Our target was subunit C of the excinuclease ABC from Sphingomonadaceae, or possibly just one domain of it. This protein takes part in bacterial nucleotide excision repair.

The target sequence: MKRAYLYIMTNKPFGTLYIGMTNTLPARIFQHKNGTGSDFCRKNGLDRLVYIEEYSSPHEAIRREKAMKAWKRRWKTDLIIKANPGWRDLWDDLNA

The binder was a nanobody, numbered here sequentially along its chain, and it started as: EVQLVESGGGLVQAGGSLRLSCVASGIRFRFVVMAWYRQPPGNERDWVATIFLRLINYADSVKGRFTVSRDNAKNTLYLQMNSLEPEDTATYYCWDSRHEIWGQGTLVTVSS

Co-folded model of the target and the binder:
Amino acid sequence: MKRAYLYIMTNKPFGTLYIGMTNTLPARIFQHKNGTGSDFCRKNGLDRLVYIEEYSSPHEAIRREKAMKAWKRRWKTDLIIKANPGWRDLWDDLNA
Amino acid sequence: EVQLVESGGGLVQAGGSLRLSCVASGIRFRFVVMAWYRQPPGNERDWVATIFLRLINYADSVKGRFTVSRDNAKNTLYLQMNSLEPEDTATYYCWDSRHEIWGQGTLVTVSS
């Protein structure tokens, strides 16, 4: 089964949020960090990975991504705070 | 189907300890947020603690007394509760962010 990941990028605590999904998490986050990912992330300097959810299929991740993009901003920031209250960049956790 | 099953609750004297377990069925995942909540009798659910990767956070009311840990091989989340107080009396639930599901809960009663 293919793994899939929903993730959230930001520029700072309580900053601009980008929600994405990928099956190649380290590669995709690297693209965002070096400016070759989404134009939105590059334009807004969103280079900090602050939230991840892992799924057993791309369909589940896509469904979650669509749902979360429709959430109120507060619901998204509350989820991030619950998981990562320091808004720490999780990049190093991908390489551990 | 993903299910969460809490266990380990019971009656304990103030100052005592209990260890709660939450076993998650299904495929083990590395990147999942799990949490403990509690619902005191007649009140709403309150957040207790969250674990995500190596990040662990506690509500102020339980810091220093409660410890969360995870055994990924057993797909089990633990809550070690020490120095229990009557105010800790509640039904304790675990929670999983992937499906926003709740377990059935396990009752902890702390007597004076």

The site on the target spanned a stretch of strand from V50 to Y55, a neighbouring helix bearing L79, K82 and A83, and a segment near the C-terminus that included L90, D93 and L94. Every structure and every effect on binding I describe was computed, and none was measured. Each mutant was built on the current lead and compared with it, beginning with the starting design.

## Mutant 1: R54L

After R54L, the binder showed a predicted loss in affinity. In CDR2, R54 had formed a salt bridge with the target's D93, which leucine cannot do. The mutant could not be placed reliably on the target, so the missing charge was only a plausible cause.

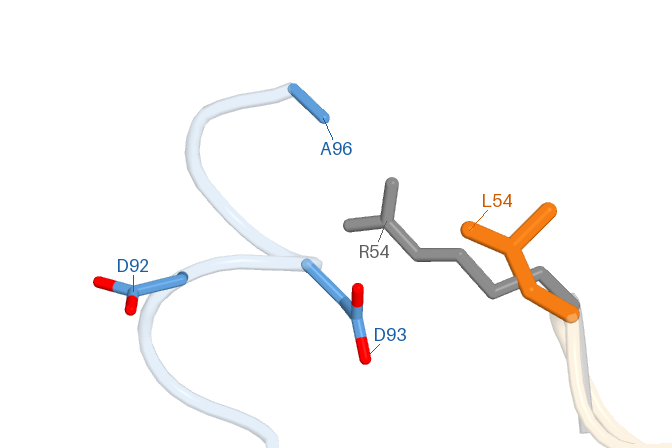
R54L near target D92, D93 and A96, with the old side chain gray, the new one orange and the target's residues blue. These views use one predicted model apiece and draw its polar contacts as dashes; the discussion ignores those that don't recur across predictions.

## Mutant 2: L53F

Following L53F, the nanobody was expected to bind less tightly. This CDR2 leucine had rested against the target's D93. A rigid ring may have been too bulky there, although the modelled complex was too uncertain to show a clash.

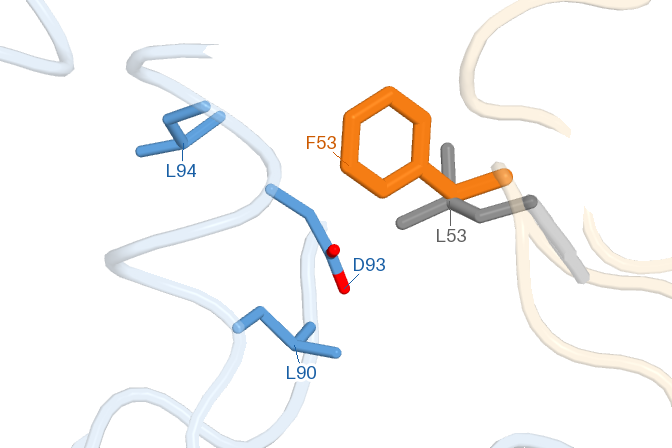
L53F beside target L90, D93 and L94.

## Mutant 3: I56L

We set the I56L variant against the current lead, and its predicted binding was indistinguishable. Neither isomer at this CDR2 position kept steady contact with the target, so the interface had little to notice. I56 stayed.

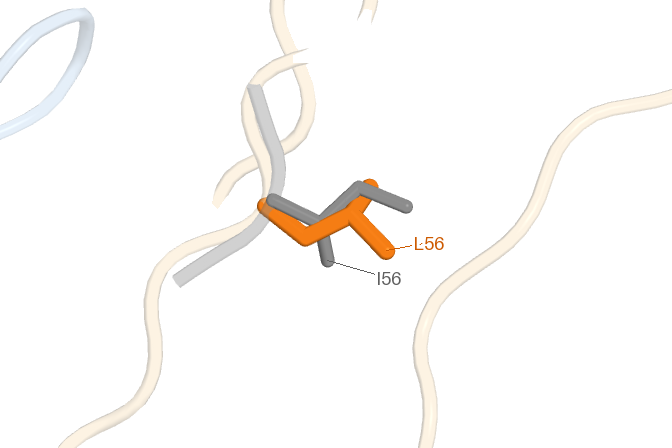
I56L, with no target residue near enough to draw.

## Mutant 4: F31I

F31I, in CDR1, gave what was likely a poorer binder in the prediction. F31 had packed against the target's Y5, I52, E54 and L94, while its backbone hydrogen-bonded to E54. No dependable binding mode emerged with isoleucine, whose shorter, branched side chain presumably could not cover that largely hydrophobic patch.

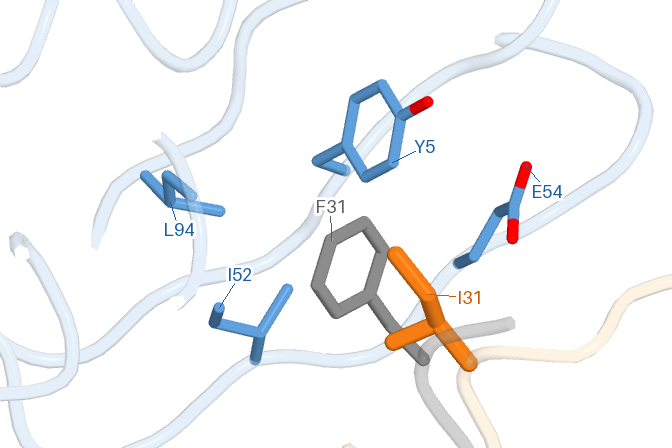
F31I among target Y5, I52, E54 and L94.

## Mutant 5: F29M

The F29M substitution reduced predicted affinity. The CDR1 phenylalanine had lain across the target's R3, E54, Y55 and S56. Methionine kept the hydrophobic character in a more flexible form, but the mutant's position on the target was uncertain, leaving no contacts to explain the loss.

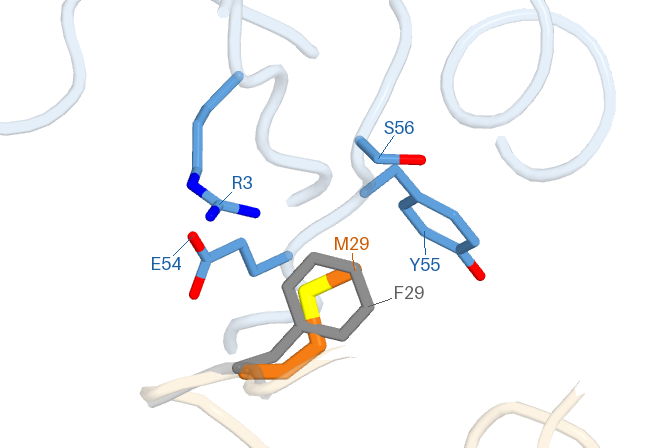
F29M beside target R3, E54, Y55 and S56.

## Mutant 6: F31W

With F31W in place, the target was predicted to be engaged less well than by the current lead. Again, no trustworthy arrangement replaced the packing of F31 on the target's Y5, I52, E54 and L94. Since a smaller and a larger side chain had both fared worse, I inferred that this patch suited phenylalanine's particular shape.

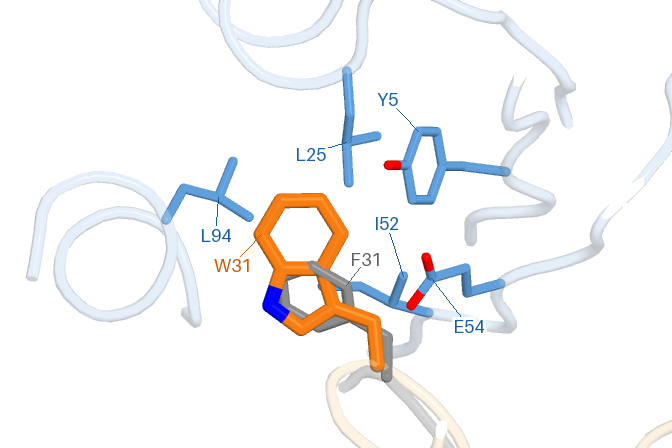
F31W among target Y5, L25, I52, E54 and L94.

## Mutant 7: T50E

After T50E, computed affinity fell below the current lead's. In CDR2, T50 had packed on the target's K82 and hydrogen-bonded to its backbone. You might expect glutamate to suit a nearby lysine, but it is longer and has no hydroxyl to donate a hydrogen bond. That remained conjecture, as the mutant found no convincing placement.

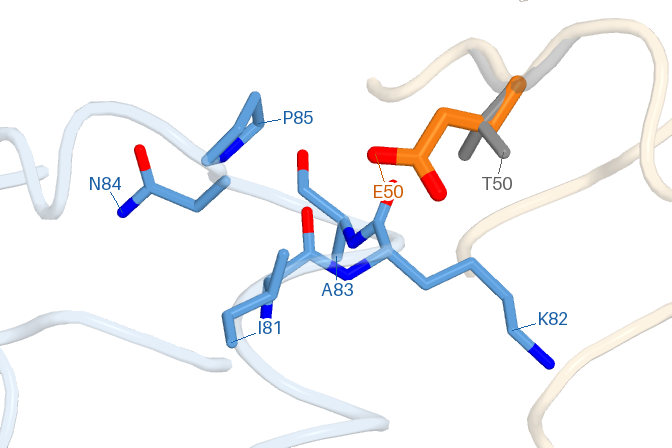
T50E, laid onto the earlier design's pose, beside target I81, K82, A83, N84 and P85.

## Mutant 8: R98M

Following R98M, the binder was modelled as holding the target less tightly. In CDR3, R98 had packed on the target's Y55 and made a backbone hydrogen bond to it. Methionine lacks the flat, charged group that lets arginine pair well with aromatic rings. Perhaps that mattered, but the mutant complex was too ill-defined to tell.

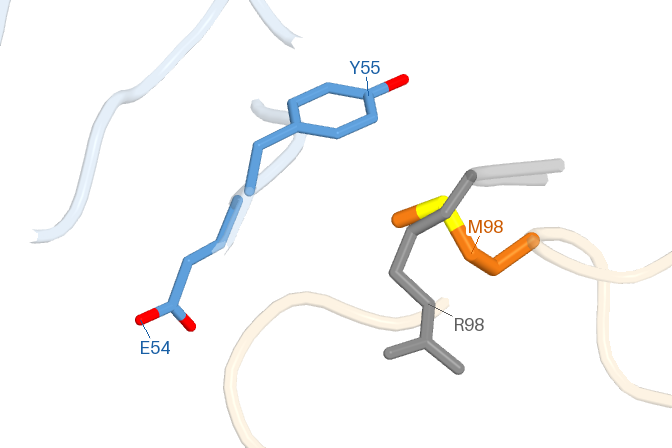
R98M next to target E54 and Y55.

## Mutant 9: F29A

Set against the current lead, the F29A variant was about equal in predicted binding. Of phenylalanine's target partners, R3, E54, Y55 and S56, alanine retained only E54, while the binder's R28 gained a backbone hydrogen bond to R3. The ring therefore seemed dispensable, and its removal alone could not account for the methionine result. F29 stayed.

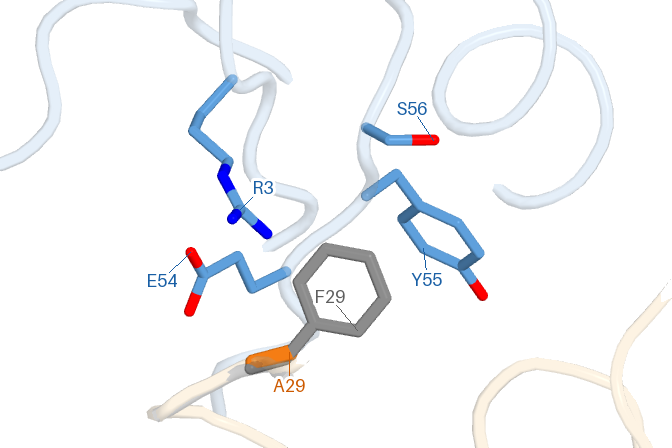
F29A beside target R3, E54, Y55 and S56.

## Mutant 10: S97L

S97L, in CDR3, was predicted to make a better binder than the current lead. Serine had made a backbone hydrogen bond to the target's R64, whereas leucine packed against L79 and K82 on the helix. Another leucine and a lysine's aliphatic stem are good company for a hydrophobic side chain, which probably helped.

The rest of the interface shifted too. The binder's R28 and F52 now touched the target's R3 and Y51, respectively, and R54 hydrogen-bonded to the backbone of D92. Meanwhile, the binder's F31 lost its backbone hydrogen bonds to E54, and V33 left Y51. This mutant became the current lead.

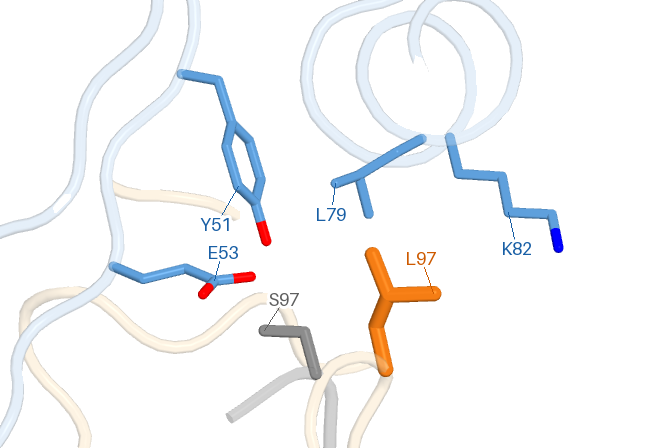
S97L near target Y51, E53, L79 and K82.

## Mutant 11: M34L

The M34L substitution greatly enhanced predicted affinity. Yet neither residue at this CDR1 position made steady contact with the target. The new packing appeared elsewhere, between the binder's R28 and the target's E54, and between the binder's L97 and the target's A83. This position usually faces into a nanobody's core, so leucine may have adjusted how the loops were supported. M34L was carried forward with S97L.

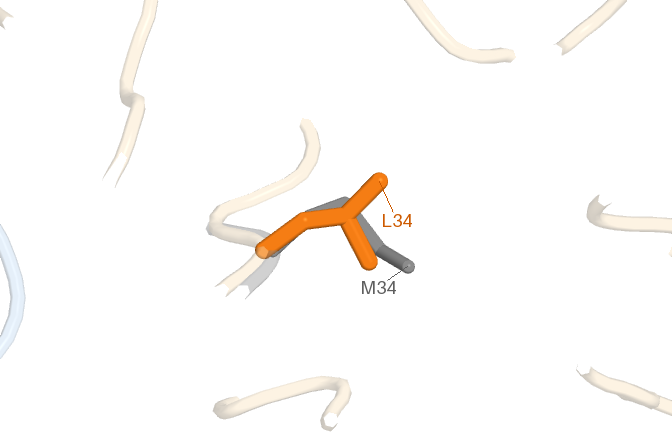
M34L, with no target residue within drawing range.

## Mutant 12: R54Y

With R54Y in place, modelled engagement of the target was worse than the current lead's. Arginine had supplied a salt bridge to the target's D93 and a hydrogen bond to the backbone of D92; tyrosine merely packed on D93 and A96. Together with R54L, this suggested that the acidic edge of the site preferred a positive side chain.

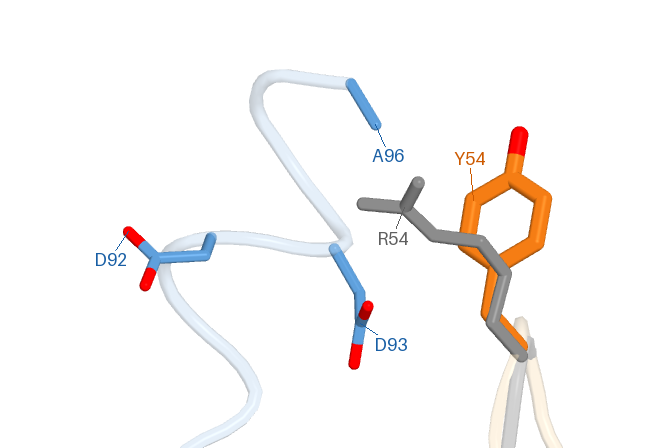
R54Y near target D92, D93 and A96.

## Mutant 13: L55T

After L55T, the binder lost predicted affinity. The CDR2 leucine had nestled against the target's N84, R88 and L90. Threonine instead hydrogen-bonded to D93, and the binder's R54 lost its salt bridge to that same aspartate. The new hydrogen bonds apparently did not repay the lost packing and charge pairing.

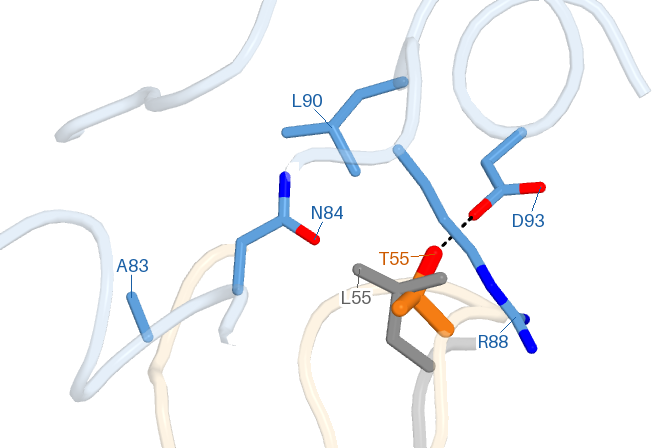
L55T among target A83, N84, R88, L90 and D93.

## Mutant 14: F52P

Following F52P, the nanobody was expected to bind far less tightly. In CDR2, F52 had bridged the target's Y51, I52, A83 and L90, touching the strand and both helices. Proline removed the aromatic ring and also constrained the backbone. With no credible complex to inspect, I could not separate those effects.

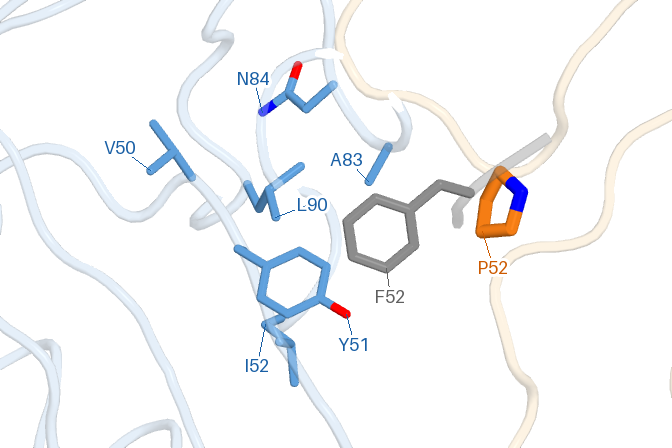
F52P, laid onto the earlier design's pose, near target V50, Y51, I52, A83, N84 and L90.

## Mutant 15: W95P

The W95P variant proved far inferior to the current lead in computed binding. W95, at the base of CDR3, had only grazed the target's K82, and proline made no lasting contact. However, the binder's L97 lost its packing on the target's L79 and A83, and R28 came away from E54, although R30 gained a hydrogen bond to the backbone of D93. I suspected that proline had distorted the footing of CDR3.

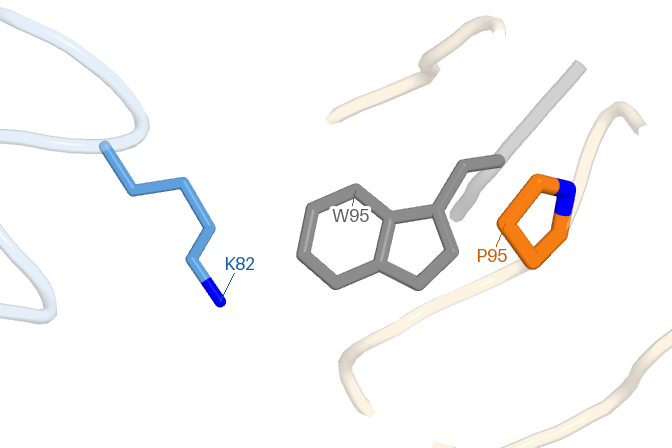
W95P near target K82.

## Mutant 16: L97I

L97I gave a much poorer binder than the current lead, by prediction. Leucine had reached the target's L79, K82 and A83, but isoleucine kept only K82, and the binder's R28 lost its packing on E54. Unlike the same kind of swap at position 56, this one sat in the interface, where branching closer to the backbone probably spoiled the fit.

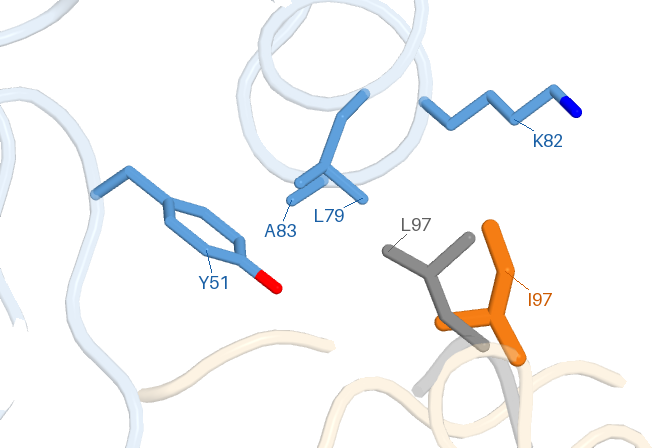
L97I beside target Y51, L79, K82 and A83.

## Mutant 17: H99R

The H99R substitution raised predicted affinity. Neither histidine nor arginine at this CDR3 position touched the target consistently, so the contacts did not explain the gain. An effect on loop shape or overall charge was possible. The mutation joined S97L and M34L in the current lead.

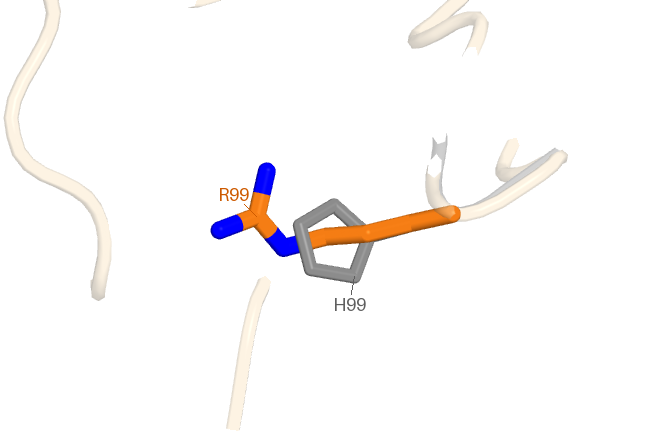
H99R, with no target residue close enough to appear.

## Mutant 18: F52L

With F52L in place, the target was engaged less well in the model. Leucine kept the contact with the target's L90 but lost Y51, I52 and A83, and the binder's L53 moved from L90 to L94. As with proline, the smaller side chain seemed unable to stand in for the ring. F52 stayed.

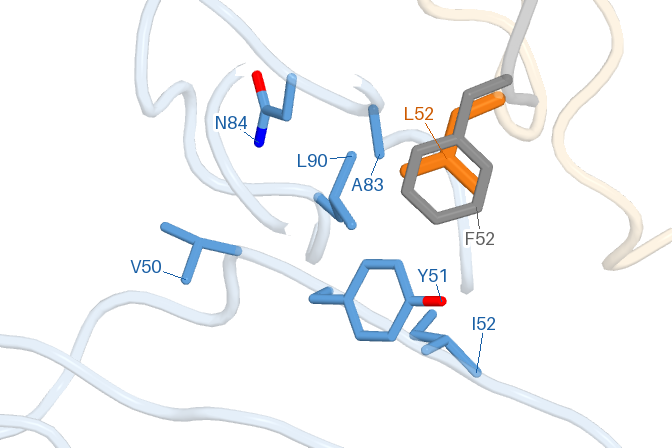
F52L near target V50, Y51, I52, A83, N84 and L90.

## What the predictions favored

The best design overall carried M34L, S97L and H99R. It was predicted to bind far better than the start, with a confidently modelled interface.

Its sequence: EVQLVESGGGLVQAGGSLRLSCVASGIRFRFVVLAWYRQPPGNERDWVATIFLRLINYADSVKGRFTVSRDNAKNTLYLQMNSLEPEDTATYYCWDLRREIWGQGTLVTVSS

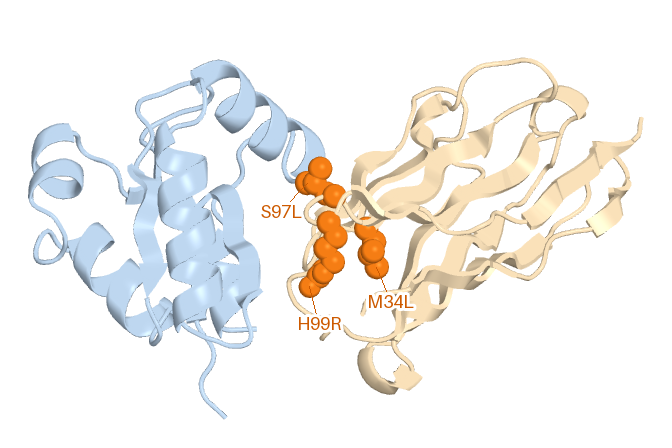
The whole final complex, with the target pale blue, the binder pale orange and the side chains that differ from the start as orange spheres.

So what did this target want? Above all, the predictions favored well-fitted hydrophobic side chains. They preferred phenylalanine at binder position 31, against the target's Y5, I52, E54 and L94, and again at 52, against Y51, I52, A83 and L90. They preferred leucine at 97, on the target's L79, K82 and A83, and at 53 and 55, around L90.

Around that core, they favored arginine at binder position 98, which finally packed on the target's E53 and Y55 and hydrogen-bonded to Y55 and the backbone of E54. Arginine was also preferred at 54, although in the final model it only packed on the target's D93 and A96, so the salt bridge may not have been essential. The binder's R28, never mutated, formed a salt bridge with the target's E54 despite lying near the like-charged R3. Away from direct contact, the binder's L34 and R99 were both favored.

The predictions argued against proline at binder positions 52 and 95, glutamate at 50, methionine at 29, and threonine in place of L55. They also argued against assuming that hydrophobic residues were interchangeable: at 31, 52, 53 and 97, even a conservative change of size or branching cost predicted affinity.